The starting design was a nanobody directed at RelE, an addiction module toxin from Mycobacteriaceae.

Target sequence: MTSQRRIIFEGEALTLYAVETKECVCEVEEWLDGLDDIAFAGFEARFAHLCTIGHLRATGQWRFLDEAVFEIKVHAGPGYRLYMLRDGKDFTATHGRKRPDDSKVKREIKKAVKIFGQHKRGEL

Starting nanobody: QVQLQESGGGLVQPGGSLRLSCAASGDVSSIEFMGWYRQSPGKQRELVATINTNGYTYHVYSVKGRFTISRENAKNAWYLQMNSLKPEDTGVYYCHANLEDGRDSWGQGTQVTVSS

Backbone model:
Amino acid sequence: MTSQRRIIFEGEALTLYAVETKECVCEVEEWLDGLDDIAFAGFEARFAHLCTIGHLRATGQWRFLDEAVFEIKVHAGPGYRLYMLRDGKDFTATHGRKRPDDSKVKREIKKAVKIFGQHKRGEL
Amino acid sequence: QVQLQESGGGLVQPGGSLRLSCAASGDVSSIEFMGWYRQSPGKQRELVATINTNGYTYHVYSVKGRFTISRENAKNAWYLQMNSLKPEDTGVYYCHANLEDGRDSWGQGTQVTVSS
């Protein structure tokens, strides 16, 4: 009840979660469901590989940003990014969006840290 | 750039089997992992199975024990053996490759229809 997370993908190496609000809303899952089929499938492929193996090999698939924040990258259409934090052996996703300009990446890091902090404090 | 071509789809009765093949050409050394997806009308393309270059596989729950993804190491090909087919398996099946630059490559799809 107080740990408000939804399983996005569960594999042998780790689980990818996404934050939930106290109203049981998972904005990450809703965002993923709103993607076109190619972009959605691109994320699903990355989730399967990440959760089964424990990492993605290429920087075109994901990267570490700062403050424990990672991004998973999908290049379909305008390009998409899913932001997540390492959470023990697992990851917890905070939000997704279309690819930002490079100048806005710091804002996405701050947003991810804020959402994750709110999640840890039970404040979503 | 990588081009993918599926083959092996068709009409089959429930309980039957099909084997899908995917042939890759172009910059095939750039492939990091590959897989099969399927799409029913009005739904998003959904994962069926994946395999990486080390041979580690993943199968979604709904096909586990019935479908097997495999790769032929000496060729630029991978396969989906589909056994005990059900009407729910009907759809267009796409092969997929994820490349080292992060891009995805998709085939044009092959129809699988499971109907009596």
């Amino acid at each position: 009840m107080t740990s408000q997370r939804r399983i996005i993908f569960e594999g042998e190496a780790l689980t990818l979660y996404a934050v939930e609000t106290k109203e049981c809303v998972c904005e990450v899952e809703e965002w993923l469901d709103g993607l076109d089929d190619i972009a959605f499938a691109g994320f699903e492929a990355r989730f399967a590989h990440l959760c089964t193996i424990g990492h993605l090999r290429a920087t075109g698939q994901w990267r570490f940003l700062d403050e424990a924040v990672f991004e998973i990258k999908v290049h379909a259409g305008p390009g998409y990014r899913l932001y997540m934090l390492r959470d023990g052996k697992d990851f917890t996703a905070t939000h997704g969006r279309k690819r930002p300009d490079d100048s806005k990446v710091k804002r996405e890091i701050k947003k991810a840290v804020k959402i994750f902090g709110q999640h840890k404090r039970g404040e979503l | 750039q990588v081009q993918l071509q599926e083959s092996g789809g068709g009409l089959v009765q429930p309980g039957g089997s099909l084997r899908l093949s995917c042939a890759a050409s172009g910059d095939v050394s750039s492939i990091e992992f590959m897989g099969w997806y399927r799409q029913s009308p009005g739904k998003q393309r959904e994962l069926v199975a994946t395999i990486n270059t080390n041979g580690y596989t993943y199968h979604v729950y709904s096909v586990k024990g019935r479908f097997t993804i495999s790769r032929e190491n000496a060729k630029n090909a991978w396969y989906l053996q589909m056994n005990s087919l059900k009407p729910e398996d009907t759809g267009v099946y796409y092969c997929h490759a994820n490349l080292e630059d992060g891009r995805d490559s998709w085939g044009q799809g092959t129809q699988v229809t499971v109907s009596s």

With each chain numbered sequentially, the nanobody laid framework residues Y37, R45, L47 and W106 against the target's helical stretch from D37 to A45. Its CDR1 and CDR2 loops met the target's H49, I53, R57 and F9, while CDR3 reached R46 and Q61. All structures and binding outcomes here were predicted rather than measured. Each trial altered the best design so far, called the parent.

Trial 1 combined Y58D in CDR2 with R103K in CDR3, and computed binding went down sharply. The binder's Y58 had rested against the target's F9, while R103 had only grazed the target's H75. Aspartate is a poor partner for an aromatic ring, but the variant could not be placed reliably, and neither swap could be blamed alone.

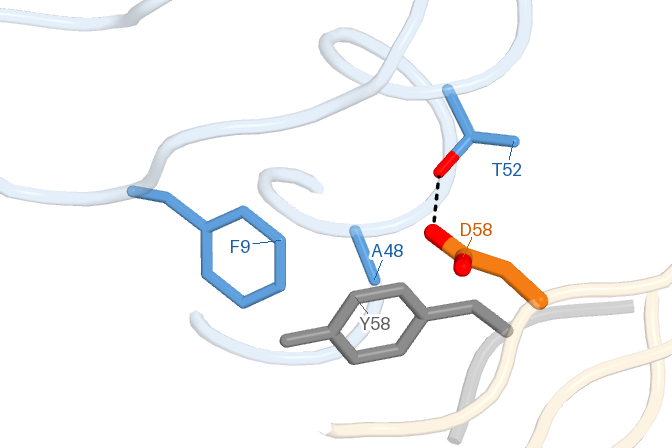
Y58D near the target's F9, A48 and T52, with the old side chain gray, the new one orange and target residues blue. Dashes in these pictures mark polar contacts in a single prediction; only those that persist from model to model count as bonds in the text.

In trial 2, the CDR2 swap T50L lowered computed binding. Threonine had just brushed the target's A48, whereas the larger leucine settled against both A48 and H49. Elsewhere, the binder's Y37 lost its packing with the target's A45, and L47 its packing with F9. The local gain may have come at a cost to the wider fit.

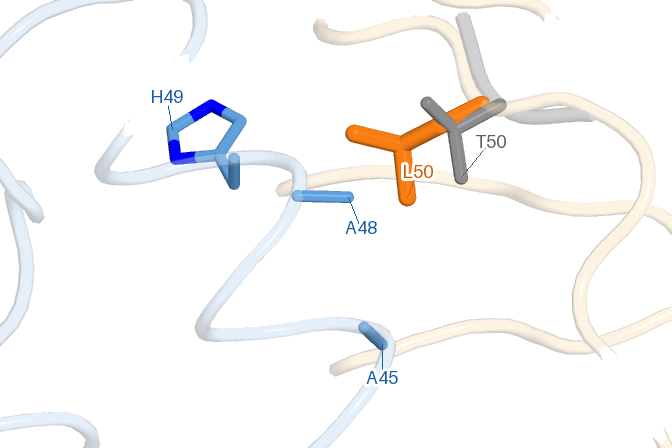
T50L beside the target's A45, A48 and H49.

Trial 3, D101N in CDR3, left computed binding about level. Both side chains only skimmed the target's G60 and H75, so the negative charge seemed to matter little there.

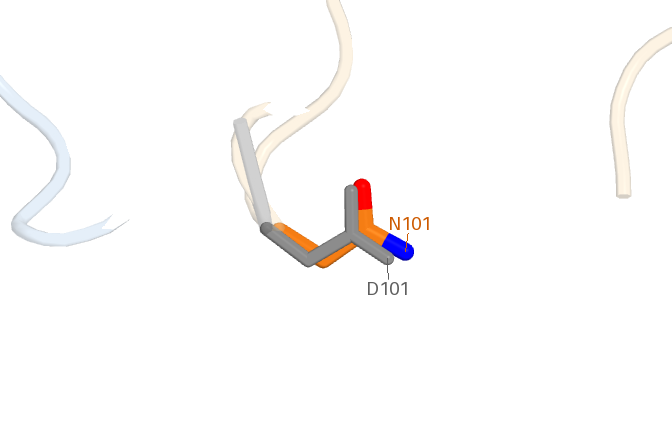
D101N, with no target residue near enough to be drawn.

With N98A in CDR3, trial 4 raised computed binding. Asparagine had touched and hydrogen-bonded to the target's Q61, which alanine hardly reached. Meanwhile, the binder's E32 traded its salt bridge with the target's R57 for packing against that residue and hydrogen bonds to the backbone of R57 and A58. The smaller side chain perhaps let the loops settle differently. This variant became the parent.

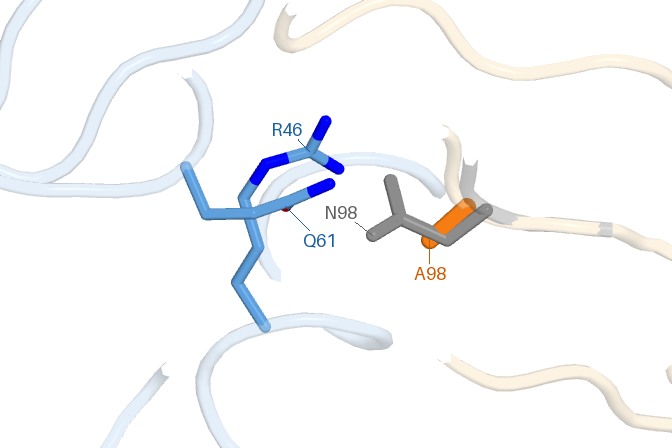
N98A with the target's R46 and Q61.

Trial 5 made the CDR3 swap D104G, and computed binding went down. Aspartate had formed a salt bridge with the target's R46, while glycine made no lasting contact. The binder's Y37 and Q44 also lost contacts, although E32 and F33 gained some with the target's Q61. The charge pair probably helped anchor CDR3.

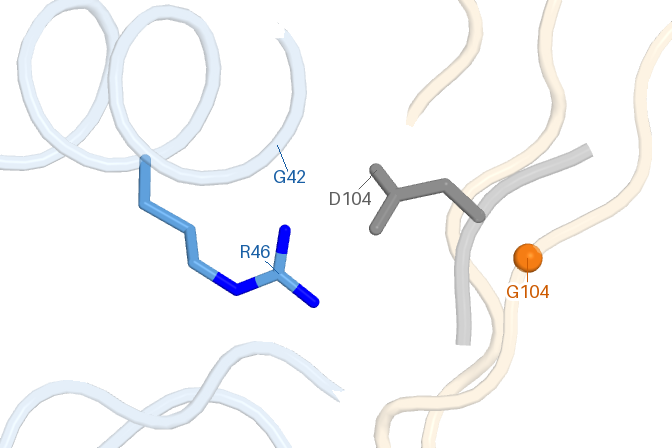
D104G near the target's G42 and R46.

E100K, a charge reversal in CDR3, made little difference to computed binding in trial 6. Glutamate had formed a salt bridge with the target's R57 and leaned on A58, whereas lysine only brushed A58 and G60. The binder's E32 took over the bridge to R57, which may have offset the loss.

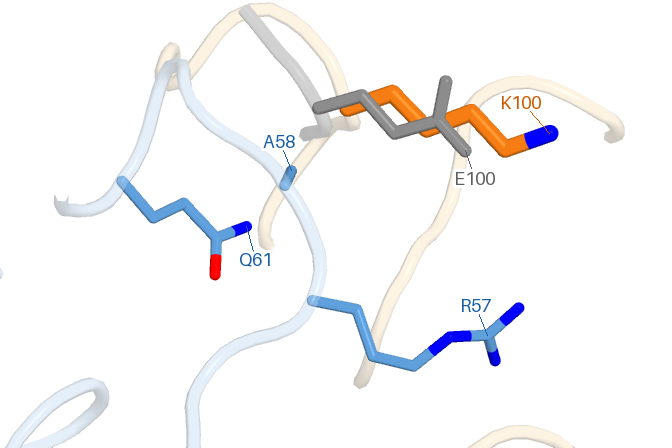
E100K with the target's R57, A58 and Q61.

Trial 7 tried L99M in CDR3, and computed binding held steady. Both residues hydrogen-bonded to the target's Q61 through their own backbone, a contact that did not require a particular side chain.

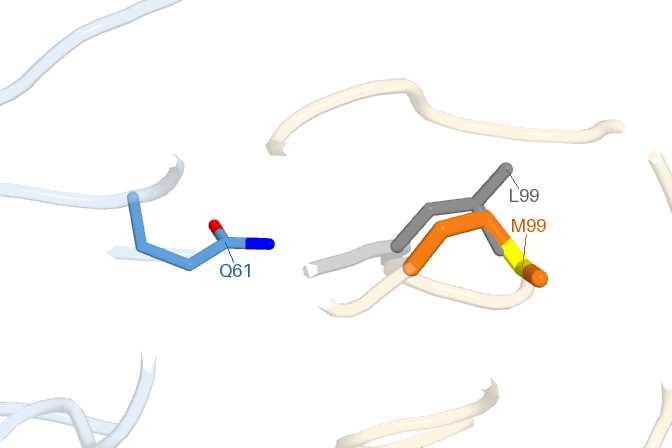
L99M beside the target's Q61.

In trial 8, D104R sent computed binding far down. The CDR3 aspartate paired with the target's R46 gave way to a long, positively charged side chain. Repulsion between the arginines was a plausible cause, though no dependable pose emerged to show it.

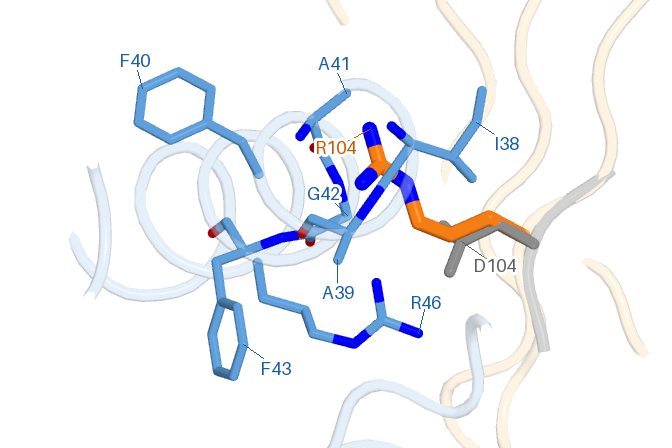
D104R laid onto the parent's pose, with the target's I38 through F43 and R46.

Trial 9 paired M34A in CDR1 with Y58F in CDR2, leaving computed binding much the same. Neither residue at binder position 34 made sustained contact with the target. Phenylalanine kept the ring contact with the target's F9 and added one with T52, suggesting that the tyrosine hydroxyl was dispensable.

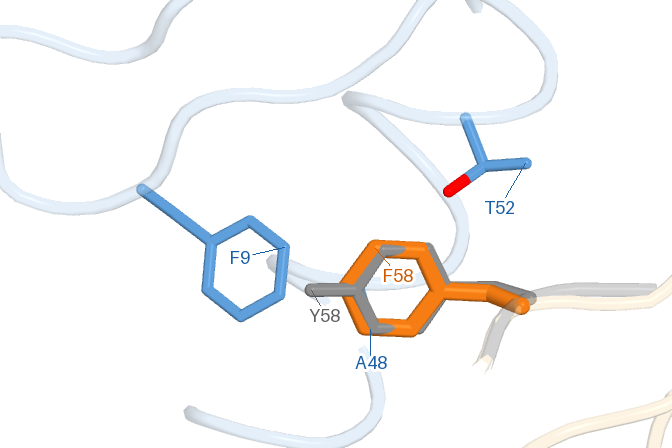
Y58F with the target's F9, A48 and T52.

Trial 10 brought together T50L and Y56K, both in CDR2, and computed binding went up. Leucine again lay against the target's A48 and H49. Lysine kept tyrosine's contact with the target's I53, presumably through its hydrocarbon stem. The binder's N52 switched from packing against H49 to hydrogen-bonding with it, and E32 gained contact with the target's A58, while Y37 again lost its packing with A45. T50L alone had hurt an earlier parent and Y56K was never tried alone, so the gain belonged to the pair. Both were carried forward.

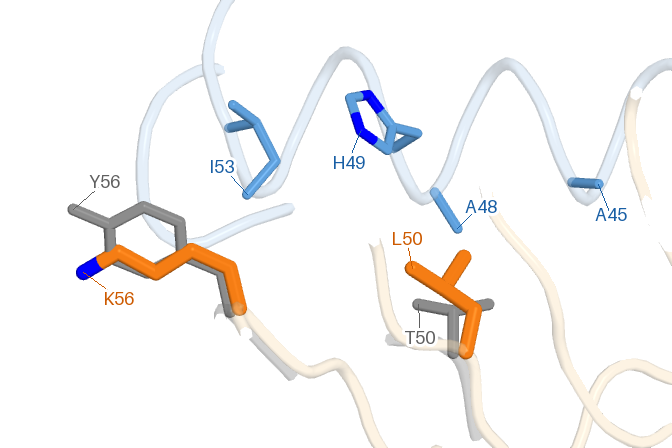
Y56K and T50L with the target's A45, A48, H49 and I53.

Computed binding rose with E32D, the CDR1 swap of trial 11. In this parent, glutamate had rested against the target's A58. Aspartate instead lay against R57, formed a salt bridge with it and hydrogen-bonded to Q61. Being one carbon shorter, it apparently held the same charge where it could reach both partners. The swap was kept.

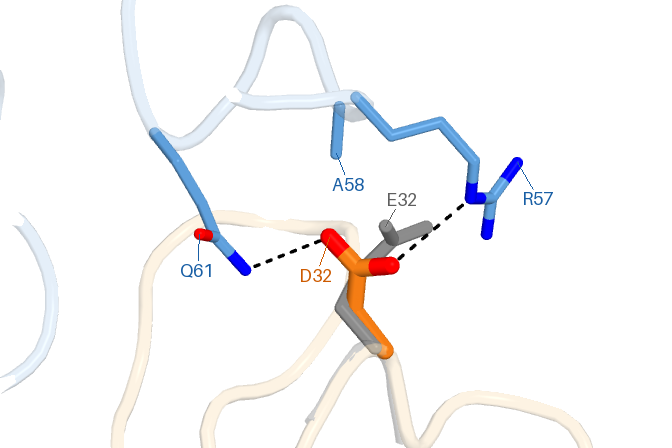
E32D with the target's R57, A58 and Q61.

Trial 12, L50I in CDR2, brought computed binding down. Isoleucine touched the target's A48 and H49 just as leucine had, and the binder's Y37 even regained its packing with A45. The contacts did not explain the drop, although isoleucine's branch near the backbone may have fitted less easily.

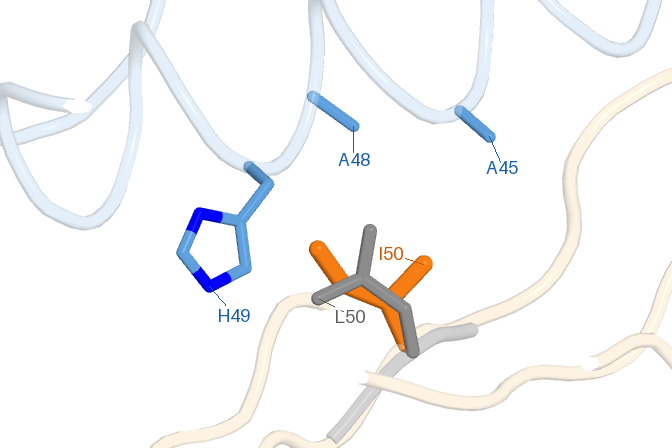
L50I beside the target's A45, A48 and H49.

In trial 13, the CDR3 swap D104Q reduced computed binding. Neutral glutamine gave up the salt bridge and made only glancing contact with the target's R46 and nearby residues, while the binder's L50 shifted from the target's A48 to A45. Taken with glycine and arginine at this position, it suggested that R46 needed a negative partner rather than merely a polar one.

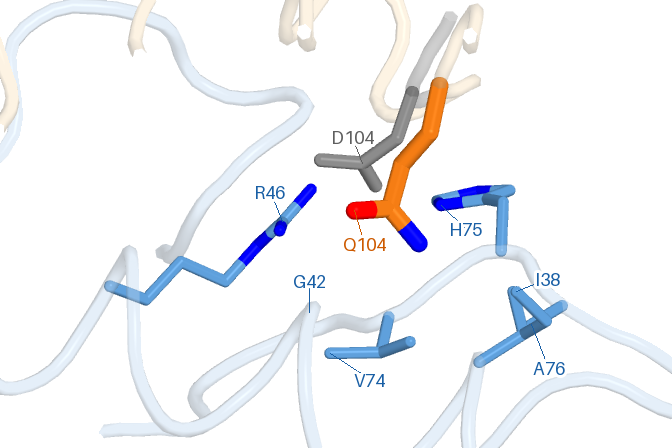
D104Q among the target's I38, G42, R46, V74, H75 and A76.

Trial 14 introduced G102S in CDR3, and computed binding went up. Glycine's backbone had hydrogen-bonded to the target's R46. Serine instead made backbone-to-backbone hydrogen bonds with the target's G60 and H75 and nestled against K73. The binder's R103 took over the backbone bond to R46, and also touched and hydrogen-bonded to H75. Serine is less flexible than glycine and may have favored this better-connected loop shape. The variant became the parent.

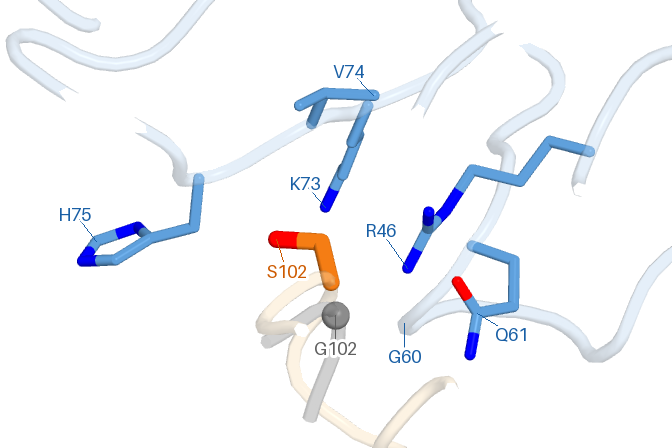
G102S with the target's R46, G60, Q61, K73, V74 and H75.

R103Y in CDR3 left computed binding roughly unchanged in trial 15. Tyrosine lost arginine's hydrogen bonds to the target's R46 and H75, but lay against H75 and A76 and bonded to the backbone of G77. The binder's S102 lost its contacts while E100 and D101 gained some, so the loop seemed to have found a comparable arrangement.

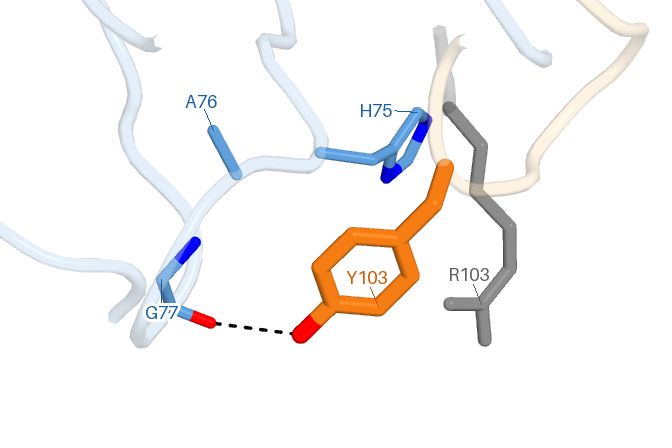
R103Y with the target's H75, A76 and G77.

Trial 16 made R103Q at the same CDR3 position, with no clear shift in computed binding. Glutamine stayed against the target's H75, but arginine's hydrogen bonds and the S102 contacts disappeared. The contacts did not explain why this cost so little, and they cautioned against crediting the serine's earlier gain to those bonds alone.

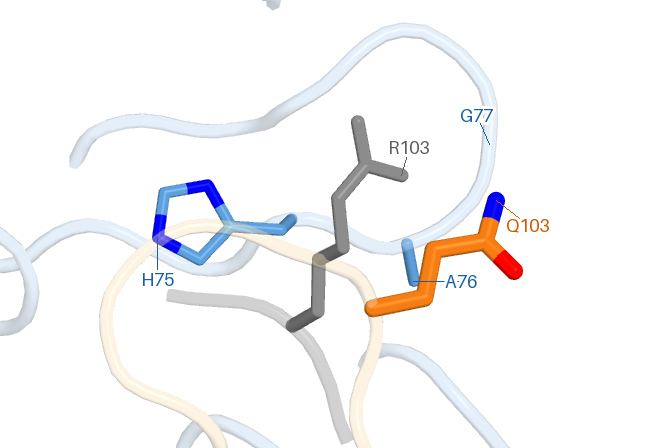
R103Q with the target's H75, A76 and G77.

The best design was that of trial 14, carrying E32D, T50L, Y56K, N98A and G102S. Its computed binding was far above the start, and its interface was predicted with confidence.

Final nanobody: QVQLQESGGGLVQPGGSLRLSCAASGDVSSIDFMGWYRQSPGKQRELVALINTNGKTYHVYSVKGRFTISRENAKNAWYLQMNSLKPEDTGVYYCHAALEDSRDSWGQGTQVTVSS

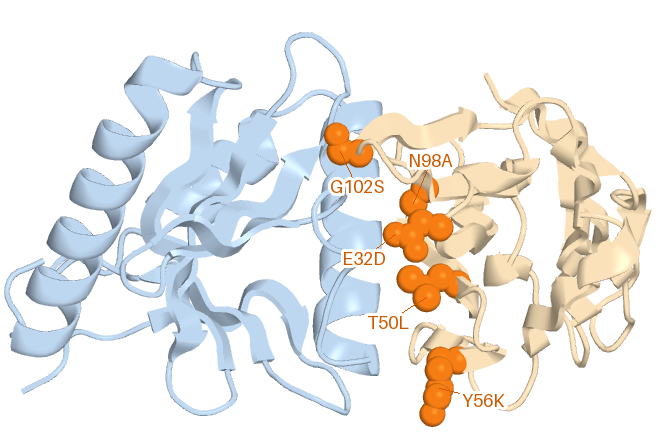
The final complex, with the target pale blue, the binder pale orange and the side chains changed from the start as orange spheres.

The predictions favored a binder with aspartate at 104 facing the target's R46, and aspartate at 32 reaching the target's R57 and Q61. In CDR2 they favored leucine at 50 against the target's A48 and H49, together with lysine at 56 against I53, and were compatible with either tyrosine or phenylalanine at 58 against F9. In CDR3, alanine at 98 and serine at 102 were preferred. Positions 99, 100, 101 and 103 tolerated the single swaps tried, with every such residue at 103 staying against the target's H75. The binder's F33, Y37, R45, L47 and W106 held the helical face from start to finish but were never varied. The predictions argued against isoleucine at 50, T50L alone in the starting design, Y58D combined with R103K, and removing or, especially, reversing the negative charge at 104.